# Nanobody substitutions against a Bacteroidales ATP cone domain

The site on this ATP cone domain-containing protein from Bacteroidales posed a problem of mixed chemistry. Its largely helical surface put glutamates and an aspartate close to arginines, with a few hydrophobic side chains among them. A binder had to accommodate both signs of charge while making up for the water it displaced from polar groups.

Target sequence: MIQTVIKRDGRIVGFNEEKIATAIRKAMLHTENGEDRELIRQITDHISFKGDTQMTGEAIQDAVELELMNSSRKDVAQKYIAYRNQRSIARKAKTRDMFLEIINIK

Starting nanobody (VHH): DVQLVESGGGVVQPGGSLRLSCVASGYTFSGNGVGWYRQAPGKEREKVAHIGSTGDTGYADSAKGRFTISRDESKNTVYLQMNSLRPEDTAAYYCRAFDLDSEKKYWGQGTLVTVSS

Folding the sequences together gives this model.
């Protein structure tokens, strides 16, 4: 059962299962088939129970993708994977922009 | 309004047992997940047990084999049966619920468990 999450910056924070549920729900709302609250609850509970006591945020996201791909809602899995990749690209771009600003590159 | 009220805490000797109860109003445990958490002095709050929306249960390693979470849907109540209690189980125990529709989490005020010889 998951207790803590290791953030990308190395911080250790408490596991917050509602963040998983909310992220899945947002992905569902971007599909034509919409929200499935029972599936959200089932996946969130399953990940919470099966996870190690401490996990990285990336390992949790991998587990969510796997659960969605193994479900009847592969359309949601595709949106979730796309959203996660888009956030990764934006995060890397922001870090590069901050670095360039610091060193004052023309 | 959602309210969660814990009860059943107290002082017990090592090896003893306690049963905690969490009664909800304005929130239905049936079809929703609910968890028990504890916070020992000087420590961060930790999840001890969880019962999922489908009735599946999970436990922290420190609680496995000693604690049992259960739900009585007719009383809108969740229980934590704690057996073989140890001094390290001394903590304030809280129940917690999450409402998916409102995206809000709710905590009870807690019940104190003290295990000492």
């Amino acid at each position: 059962m998951i207790q803590t999450v290791i953030k990308r910056d190395g911080r250790i924070v408490g596991f917050n299962e509602e963040k998983i549920a909310t992220a899945i729900r947002k992905a569902m709302l971007h599909t034509e088939n919409g929200e499935d609250r029972e599936l959200i609850r089932q996946i969130t509970d399953h990940i919470s129970f099966k996870g190690d006591t401490q996990m990285t945020g990336e390992a949790i996201q991998d587990a969510v993708e796997l659960e969605l791909m193994n479900s009847s809602r592969k359309d949601v899995a595709q949106k979730y994977i796309a959203y996660r990749n888009q956030r990764s690209i934006a995060r890397k771009a922001k870090t590069r922009d901050m670095f360039l600003e610091i060193i004052n590159i023309k | 309004d959602v309210q969660l009220v814990e009860s059943g805490g107290g002082v017990v000797q090592p090896g003893g047992s306690l049963r905690l109860s969490c009664v909800a109003s304005g929130y239905t445990f049936s079809g929703n997940g609910v968890g028990w958490y504890r916070q020992a002095p000087g420590k961060e709050r930790e999840k001890v047990a969880h019962i999922g929306s489908t009735g599946d249960t999970g436990y922290a390693d420190s609680a496995k084999g000693r604690f049992t979470i259960s739900r009585d849907e007719s009383k809108n109540t969740v229980y934590l049966q704690m057996n073989s209690l140890r001094p390290e189980d001394t903590a304030a125990y809280y129940c917690r619920a999450f409402d998916l529709d409102s995206e809000k989490k709710y905590w009870g005020q807690g019940t104190l468990v003290t295990v000492s010889s």

Residues are numbered sequentially along each chain, without an antibody numbering scheme. All structures and outcomes described here were predicted by modelling, and none was tested in an experiment. Each variant was built on and compared with the baseline, the best design up to that point.

## F98P

The binder's Phe98, in CDR3, rested against the target's Glu18. F98P was predicted to make the nanobody bind much worse, and the starting design remained the baseline. No reliable pose emerged. Proline removes the aromatic ring and restricts the backbone, and either change could have disrupted the fit.

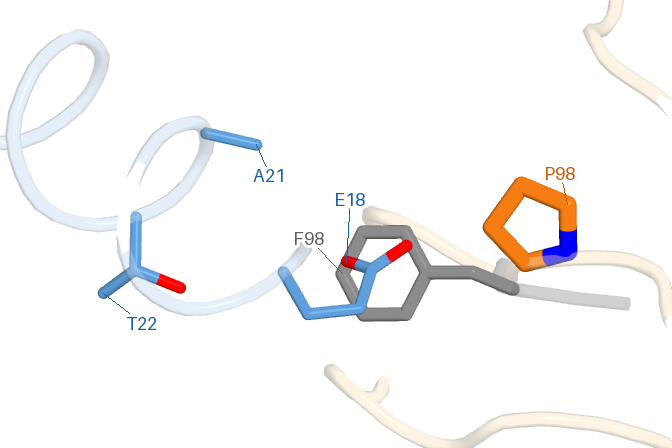
F98P, with the old side chain in gray, the new one in orange, and target residues Glu18, Ala21 and Thr22 in blue. Dashes in these pictures mark polar contacts in a single prediction; only those that persist from model to model count as bonds in the text.

## D56T

Asp56, in the binder's CDR2, lay against the target's Phe49. With threonine there, the computed result was a large improvement in binding, and D56T entered the baseline.

Thr56 kept the Phe49 contact. The binder's Thr54 gained packing on the target's Arg41 and a backbone hydrogen bond to its Asp45. The binder's His50 settled against the target's Glu17, which lost its salt bridge to framework Lys47. A neutral, methyl-bearing side chain probably suited an aromatic surface near Asp45 better than a carboxylate did.

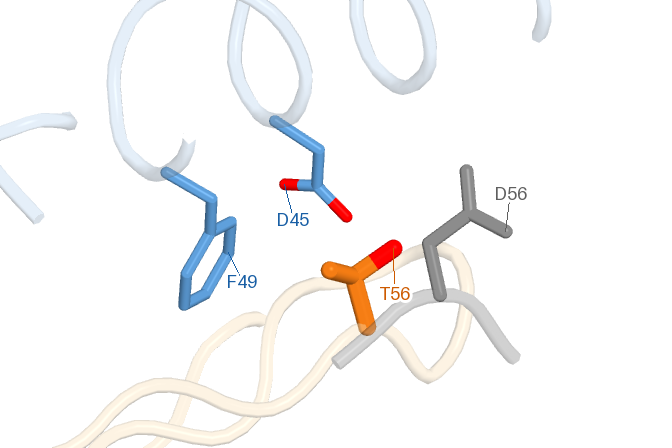
D56T beside target residues Asp45 and Phe49.

## G58V

The binder's Gly58, in CDR2, only grazed the target's Met1 and Phe49. With G58V, the complex was expected to form far less readily, and the baseline stood. The variant had no dependable placement on the target. Glycine may have provided clearance or a backbone conformation that branched valine could not.

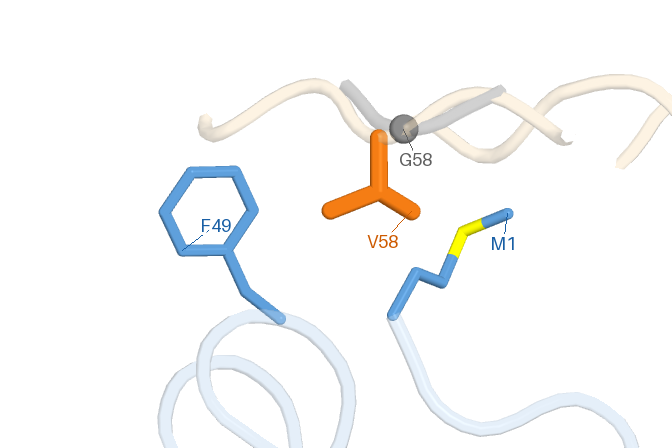
G58V near target residues Met1 and Phe49.

## G52K, T56W and E103Q

In the binder's CDR2, Gly52 lightly touched the target's Asp45 and Phe49, and Thr56 packed on Phe49. Glu103, in CDR3, contacted the target's Thr22 and formed a salt bridge with its Arg25. The triple variant showed greatly reduced predicted binding and was dropped. Its pose was unresolved. Crowding by lysine and tryptophan was plausible, as was the loss of an ion pair, but these effects could not be separated.

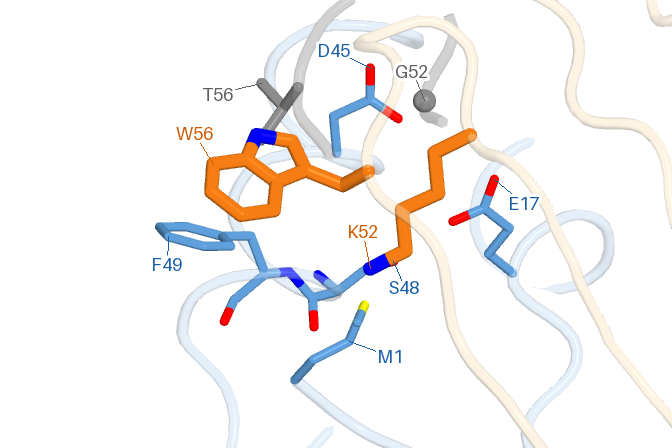
G52K and T56W with target residues Met1, Glu17, Asp45, Ser48 and Phe49.

## S53T

The binder's Ser53, in CDR2, packed on the target's Arg41 and made a backbone hydrogen bond to Asp45. S53T made modelled binding much worse and was not kept.

Thr53 preserved both interactions, but the binder's Thr54 came off Arg41. Its His50 lost both packing and hydrogen bonding to the target's Glu17, which paired with Lys47 again. The extra methyl group seemed to have disturbed the seating of neighbouring residues.

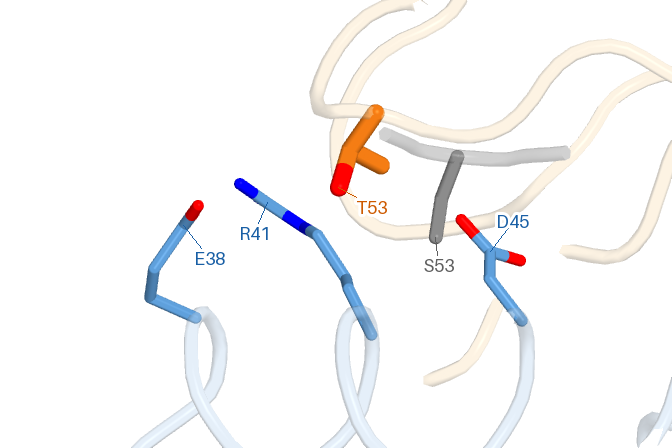
S53T with target residues Glu38, Arg41 and Asp45.

## F98W

In this baseline, the binder's Phe98 lay against the target's Glu18 and Thr22. Exchanging it for tryptophan brought an improvement in predicted binding, and F98W was carried forward.

Trp98 packed on the target's Glu17, Glu18 and Ala21 and hydrogen-bonded to Glu17. Indole offers a broader face than phenyl and an NH that can donate to a carboxylate, which probably explained the gain. It came despite the loss of the salt bridge from the binder's Glu103 to the target's Arg25.

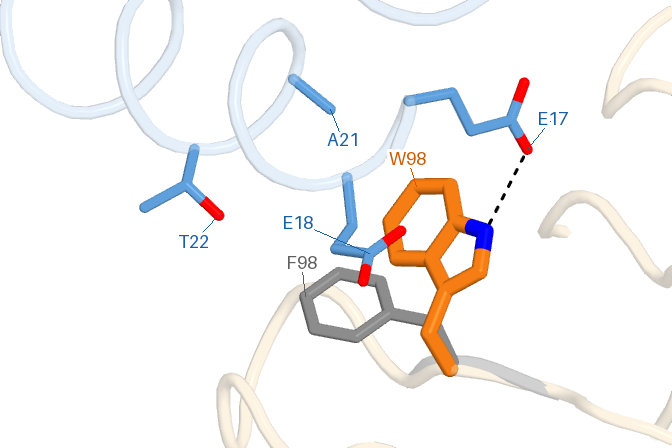
F98W with target residues Glu17, Glu18, Ala21 and Thr22.

## S102L

The binder's Ser102, in CDR3, had no persistent contact with the target. With leucine in its place, the complex was predicted to form far less readily, so serine stayed. No convincing pose was found. The contacts did not explain this result, although an altered loop shape was possible.

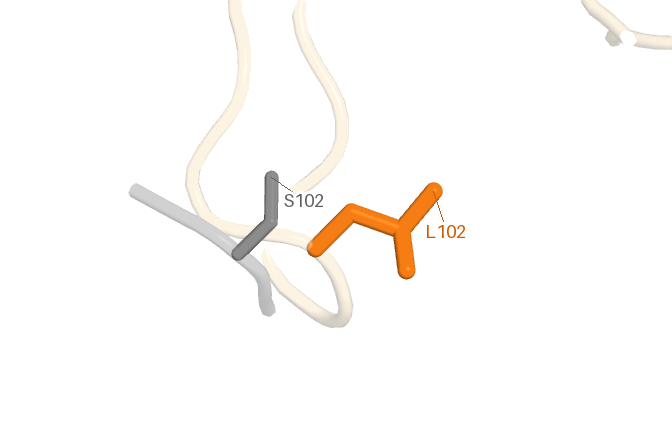
S102L, with no target residue close enough to be drawn.

## S53I

The binder's Ser53 still contacted the target's Arg41 and, through its backbone, Asp45. The S53I variant showed sharply reduced binding in the model and was set aside.

Ile53 retained those contacts, and the binder's Leu100 gained a backbone hydrogen bond to the target's Arg25. However, the binder's Thr54 and Glu103 lost their packing on the target's Arg41 and Thr22, respectively. As with threonine, a larger side chain appeared to unsettle the adjacent Thr54.

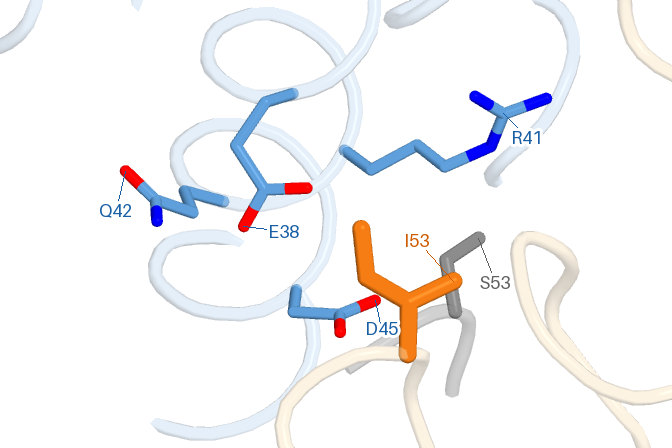
S53I with target residues Glu38, Arg41, Gln42 and Asp45.

## W98A

The binder's Trp98 covered the target's Glu17, Glu18 and Ala21 and hydrogen-bonded to Glu17. W98A was computed to make binding much worse, and tryptophan was retained. The variant could not be placed reliably. Because alanine lacks proline's backbone restriction, the two results together suggested that the aromatic ring itself mattered.

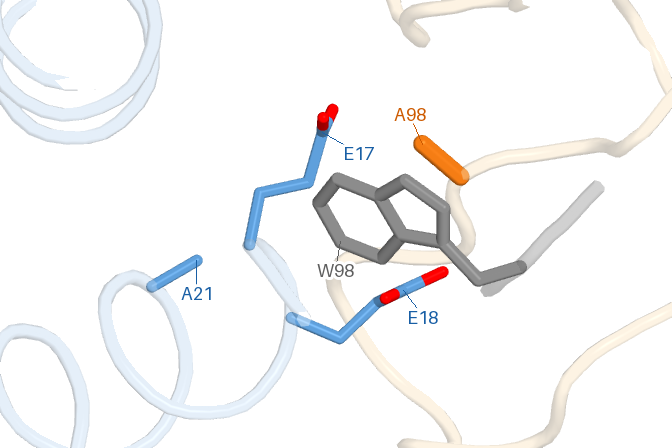
W98A with target residues Glu17, Glu18 and Ala21.

## G31Q, I51L and K105A

The binder's Gly31, in CDR1, made a backbone hydrogen bond to the target's Arg41. Ile51, in CDR2, brushed the target's Phe49, and Lys105, in CDR3, packed on its Glu18. Together, the substitutions improved predicted binding, and all three joined the baseline.

Gln31 kept the backbone bond and added a side-chain hydrogen bond to Arg41. Leu51 remained marginal at Phe49, and Ala105 made only faint contact with Glu18. A glutamine amide is a good acceptor for arginine, but no variant isolated its contribution, so the gain belonged to the set.

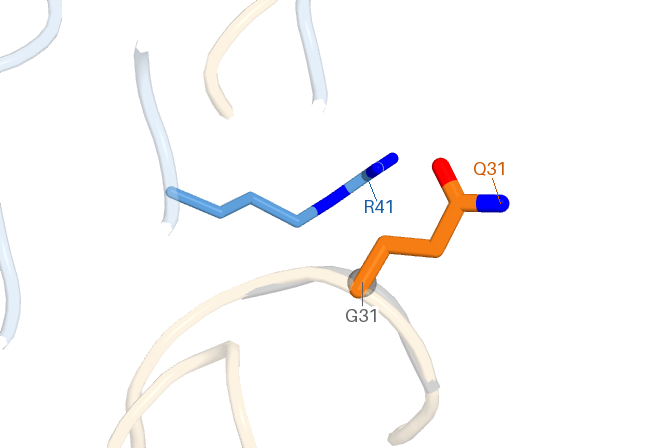
G31Q beside the target's Arg41.

## G52S, G58L and R96N

The binder's Gly52 skimmed the target's Asp45 and Phe49, and Gly58 skimmed Met1 and Phe49. Arg96, in CDR3, hydrogen-bonded to the target's Asn16 and formed a salt bridge with Glu18. With these substitutions, the complex was expected to form far less readily, and the baseline was unchanged. No trustworthy pose resulted. Filling the space at either glycine or removing the positive charge could have been responsible.

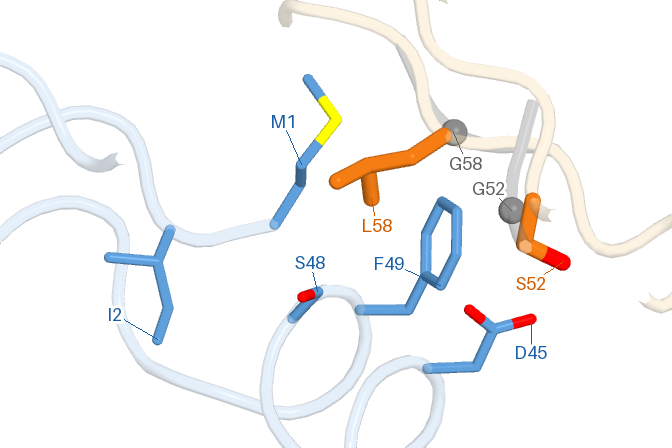
G58L and G52S laid onto the earlier design's pose, with target residues Met1, Ile2, Asp45, Ser48 and Phe49.

## Q31G, T54K and T56D

The binder's Gln31 hydrogen-bonded to the target's Arg41, and Thr56 lay on its Phe49. The binder's Thr54 packed on Arg41, Gln42 and Asp45, bonding to Asp45 through both backbone and side chain. This variant showed greatly reduced predicted binding and was discarded.

Gly31 kept only the backbone bond. Lys54 packed on the target's Glu38 and Gln42, giving up the bonds to Asp45, while Asp56 brought a like charge close to Asp45. The binder's His50 and Trp98 also lost contacts with the target's Glu17, and new polar contacts from its Asn32, Lys47 and His50 did not compensate. Repulsion at position 56 fitted the earlier D56T result, although the blame could not be divided here.

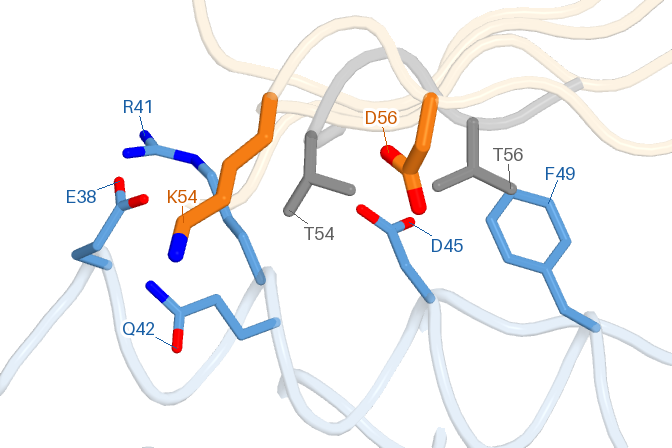
T54K and T56D with target residues Glu38, Arg41, Gln42, Asp45 and Phe49.

## L100Q

The binder's Leu100, in CDR3, nestled against the target's Ala21, Arg25 and Ile40. L100Q was predicted to make the nanobody bind far worse, so leucine stayed. The model settled on no clear pose. Alanine, isoleucine and the aliphatic stem of arginine probably formed a hydrophobic patch where burying an amide was costly.

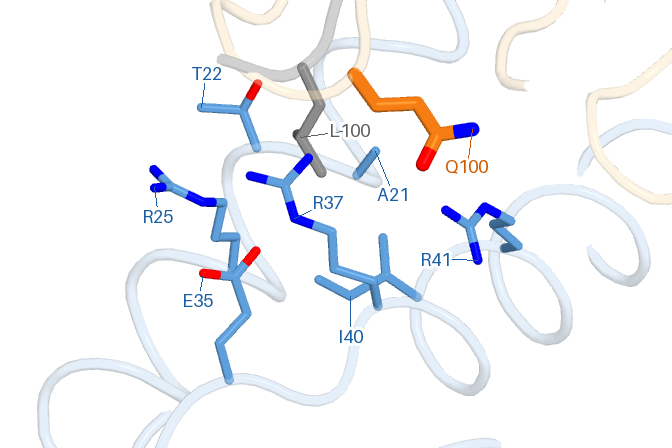
L100Q laid onto the earlier design's pose, with target residues Ala21, Thr22, Arg25, Glu35, Arg37, Ile40 and Arg41.

## G52N

The binder's Gly52 made only glancing contact with the target's Asp45 and Phe49. With asparagine there, the computed result was a large loss of binding, and glycine was kept.

Asn52 packed on Asp45, but the binder's Ser53 lost its hold on the target's Arg41 and Asp45, and His50 no longer packed on Glu17. Salt bridges returned from the binder's Lys47 and Glu103 to the target's Glu17 and Arg25, respectively. The added side chain probably pushed CDR2 out of position.

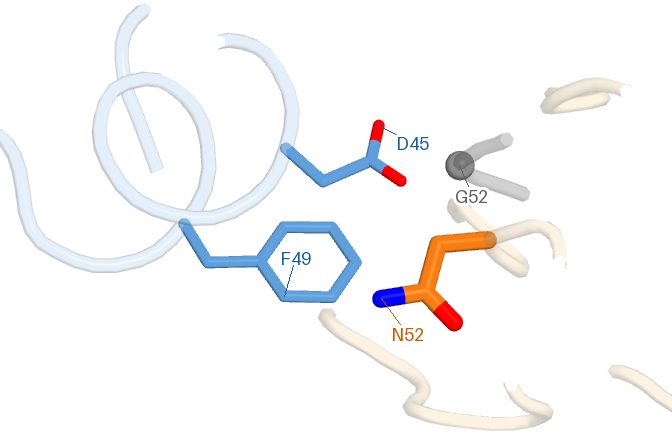
G52N beside target residues Asp45 and Phe49.

## G52F, S53P and T54V

The binder's Gly52 sat near the target's Asp45 and Phe49. Ser53 and Thr54 both packed on the target's Arg41 and hydrogen-bonded to Asp45, and Thr54 also touched Gln42. With all three replaced, the complex was predicted to form far less readily, and the baseline stood. No credible pose remained. Phenylalanine added bulk, proline removed a backbone NH and valine removed a hydroxyl, any of which could have hurt the fit around Asp45.

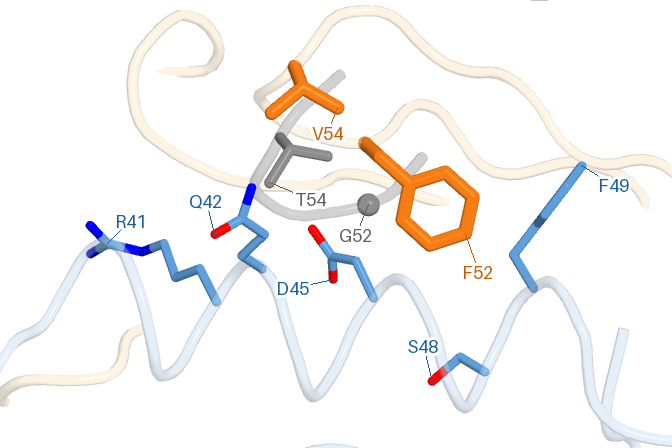
T54V and G52F with target residues Arg41, Gln42, Asp45, Ser48 and Phe49.

## S53R

The binder's Ser53 lay on the target's Arg41, with its backbone bonded to Asp45. The S53R variant showed much weaker modelled binding and was not adopted.

Arg53 kept both contacts and formed a salt bridge with the target's Glu38. The binder's Asn32 and Glu103 also gained polar contacts. However, its Thr54 lost packing on the target's Arg41 and Gln42, and His50 lost packing on Glu17. Threonine, isoleucine and arginine had each dislodged Thr54 from Arg41, which pointed to size as their shared problem.

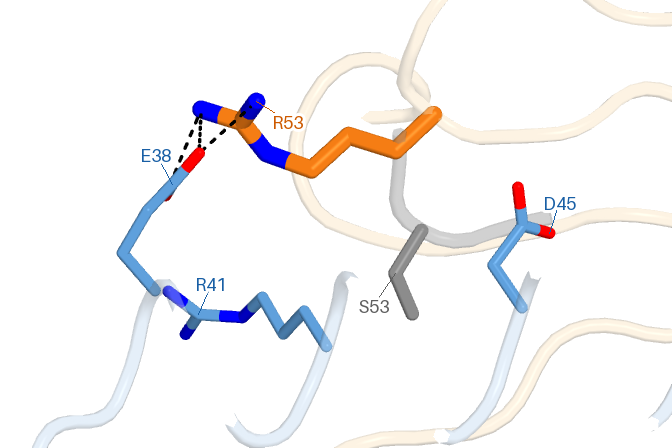
S53R with target residues Glu38, Arg41 and Asp45.

## R96Y

The binder's Arg96 engaged the target's Asn16 by a hydrogen bond and Glu18 by a salt bridge. R96Y made predicted binding much worse, and arginine was retained. Tyr96 hydrogen-bonded to Glu18 but lost Asn16, while the binder's Glu103 paired with the target's Arg25 again. A neutral hydroxyl was probably a poor replacement for a positive charge beside two glutamates.

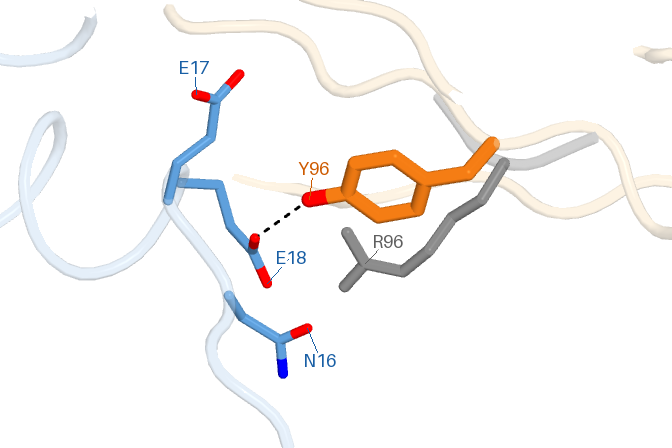
R96Y with target residues Asn16, Glu17 and Glu18.

## H50M

The binder's His50, in CDR2, packed on the target's Glu17 and Phe49 and hydrogen-bonded to Glu17. With methionine there, the expected result was a loss of binding, and histidine stayed.

Met50 kept the packing and reached the target's Met1, but Glu17 lost its hydrogen bonds from the binder's His50 and Trp98. It instead formed salt bridges with the binder's Lys47 and Arg96, and Lys47 also bonded to the backbone of the target's Ile2. The ring donors appeared to suit Glu17 better than this arrangement did.

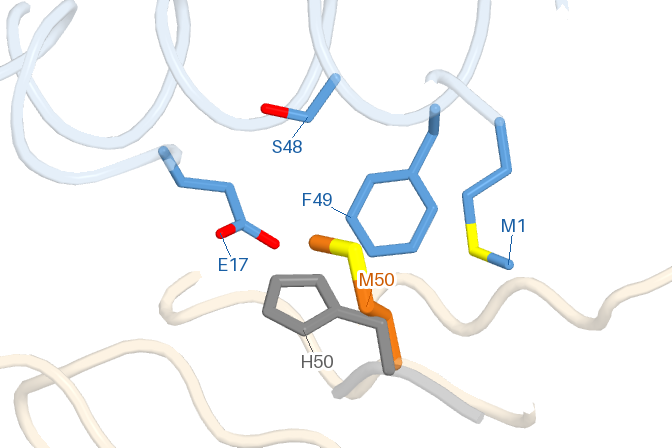
H50M with target residues Met1, Glu17, Ser48 and Phe49.

## The resulting design

The best design overall carried G31Q, I51L, D56T, F98W and K105A. It was predicted to bind far better than the starting nanobody, with a confidently modelled interface.

Final sequence: DVQLVESGGGVVQPGGSLRLSCVASGYTFSQNGVGWYRQAPGKEREKVAHLGSTGTTGYADSAKGRFTISRDESKNTVYLQMNSLRPEDTAAYYCRAWDLDSEKAYWGQGTLVTVSS

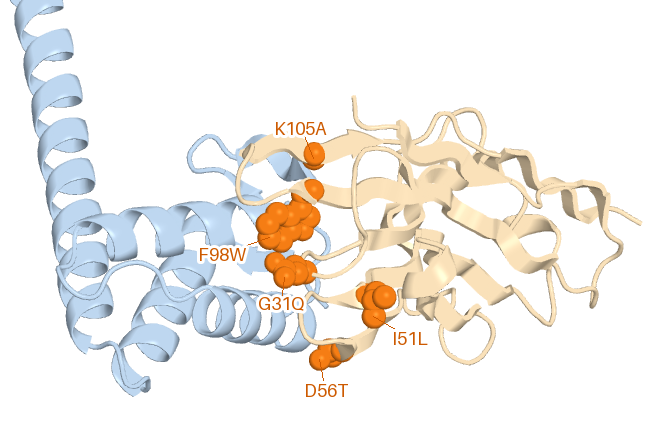
The whole final complex, with the target in pale blue, the binder in pale orange and side chains that differ from the start as orange spheres.

## What the target wanted from a binder

Around the target's Glu17 and Glu18, the predictions favored a large aromatic donor at binder position 98, histidine at 50 and a positive arginine at 96. The target's Ala21, Arg25 and Ile40 patch favored a hydrophobic side chain such as Leu100. On the flanks, the binder's Asp101 paired with the target's Arg37, and Lys47 contacted its Met1 and Gln3, though neither binder position was varied.

Along the target's Arg41, Asp45 and Phe49, the predictions favored a compact CDR2, with glycine at 52 and 58, serine at 53 and neutral threonine at 56. The binder's Thr54 bonded to Asp45 and its Gln31 to Arg41, but both were changed only in combinations.

The predictions argued against bulk at binder positions 52, 53 and 58, negative charge at 56, an amide at 100, losing the ring at 98 and, for unclear reasons, leucine at 102. Extra salt bridges were a poor guide, since they often appeared in variants with weaker predicted binding, usually where close packing or hydrogen bonds had been lost.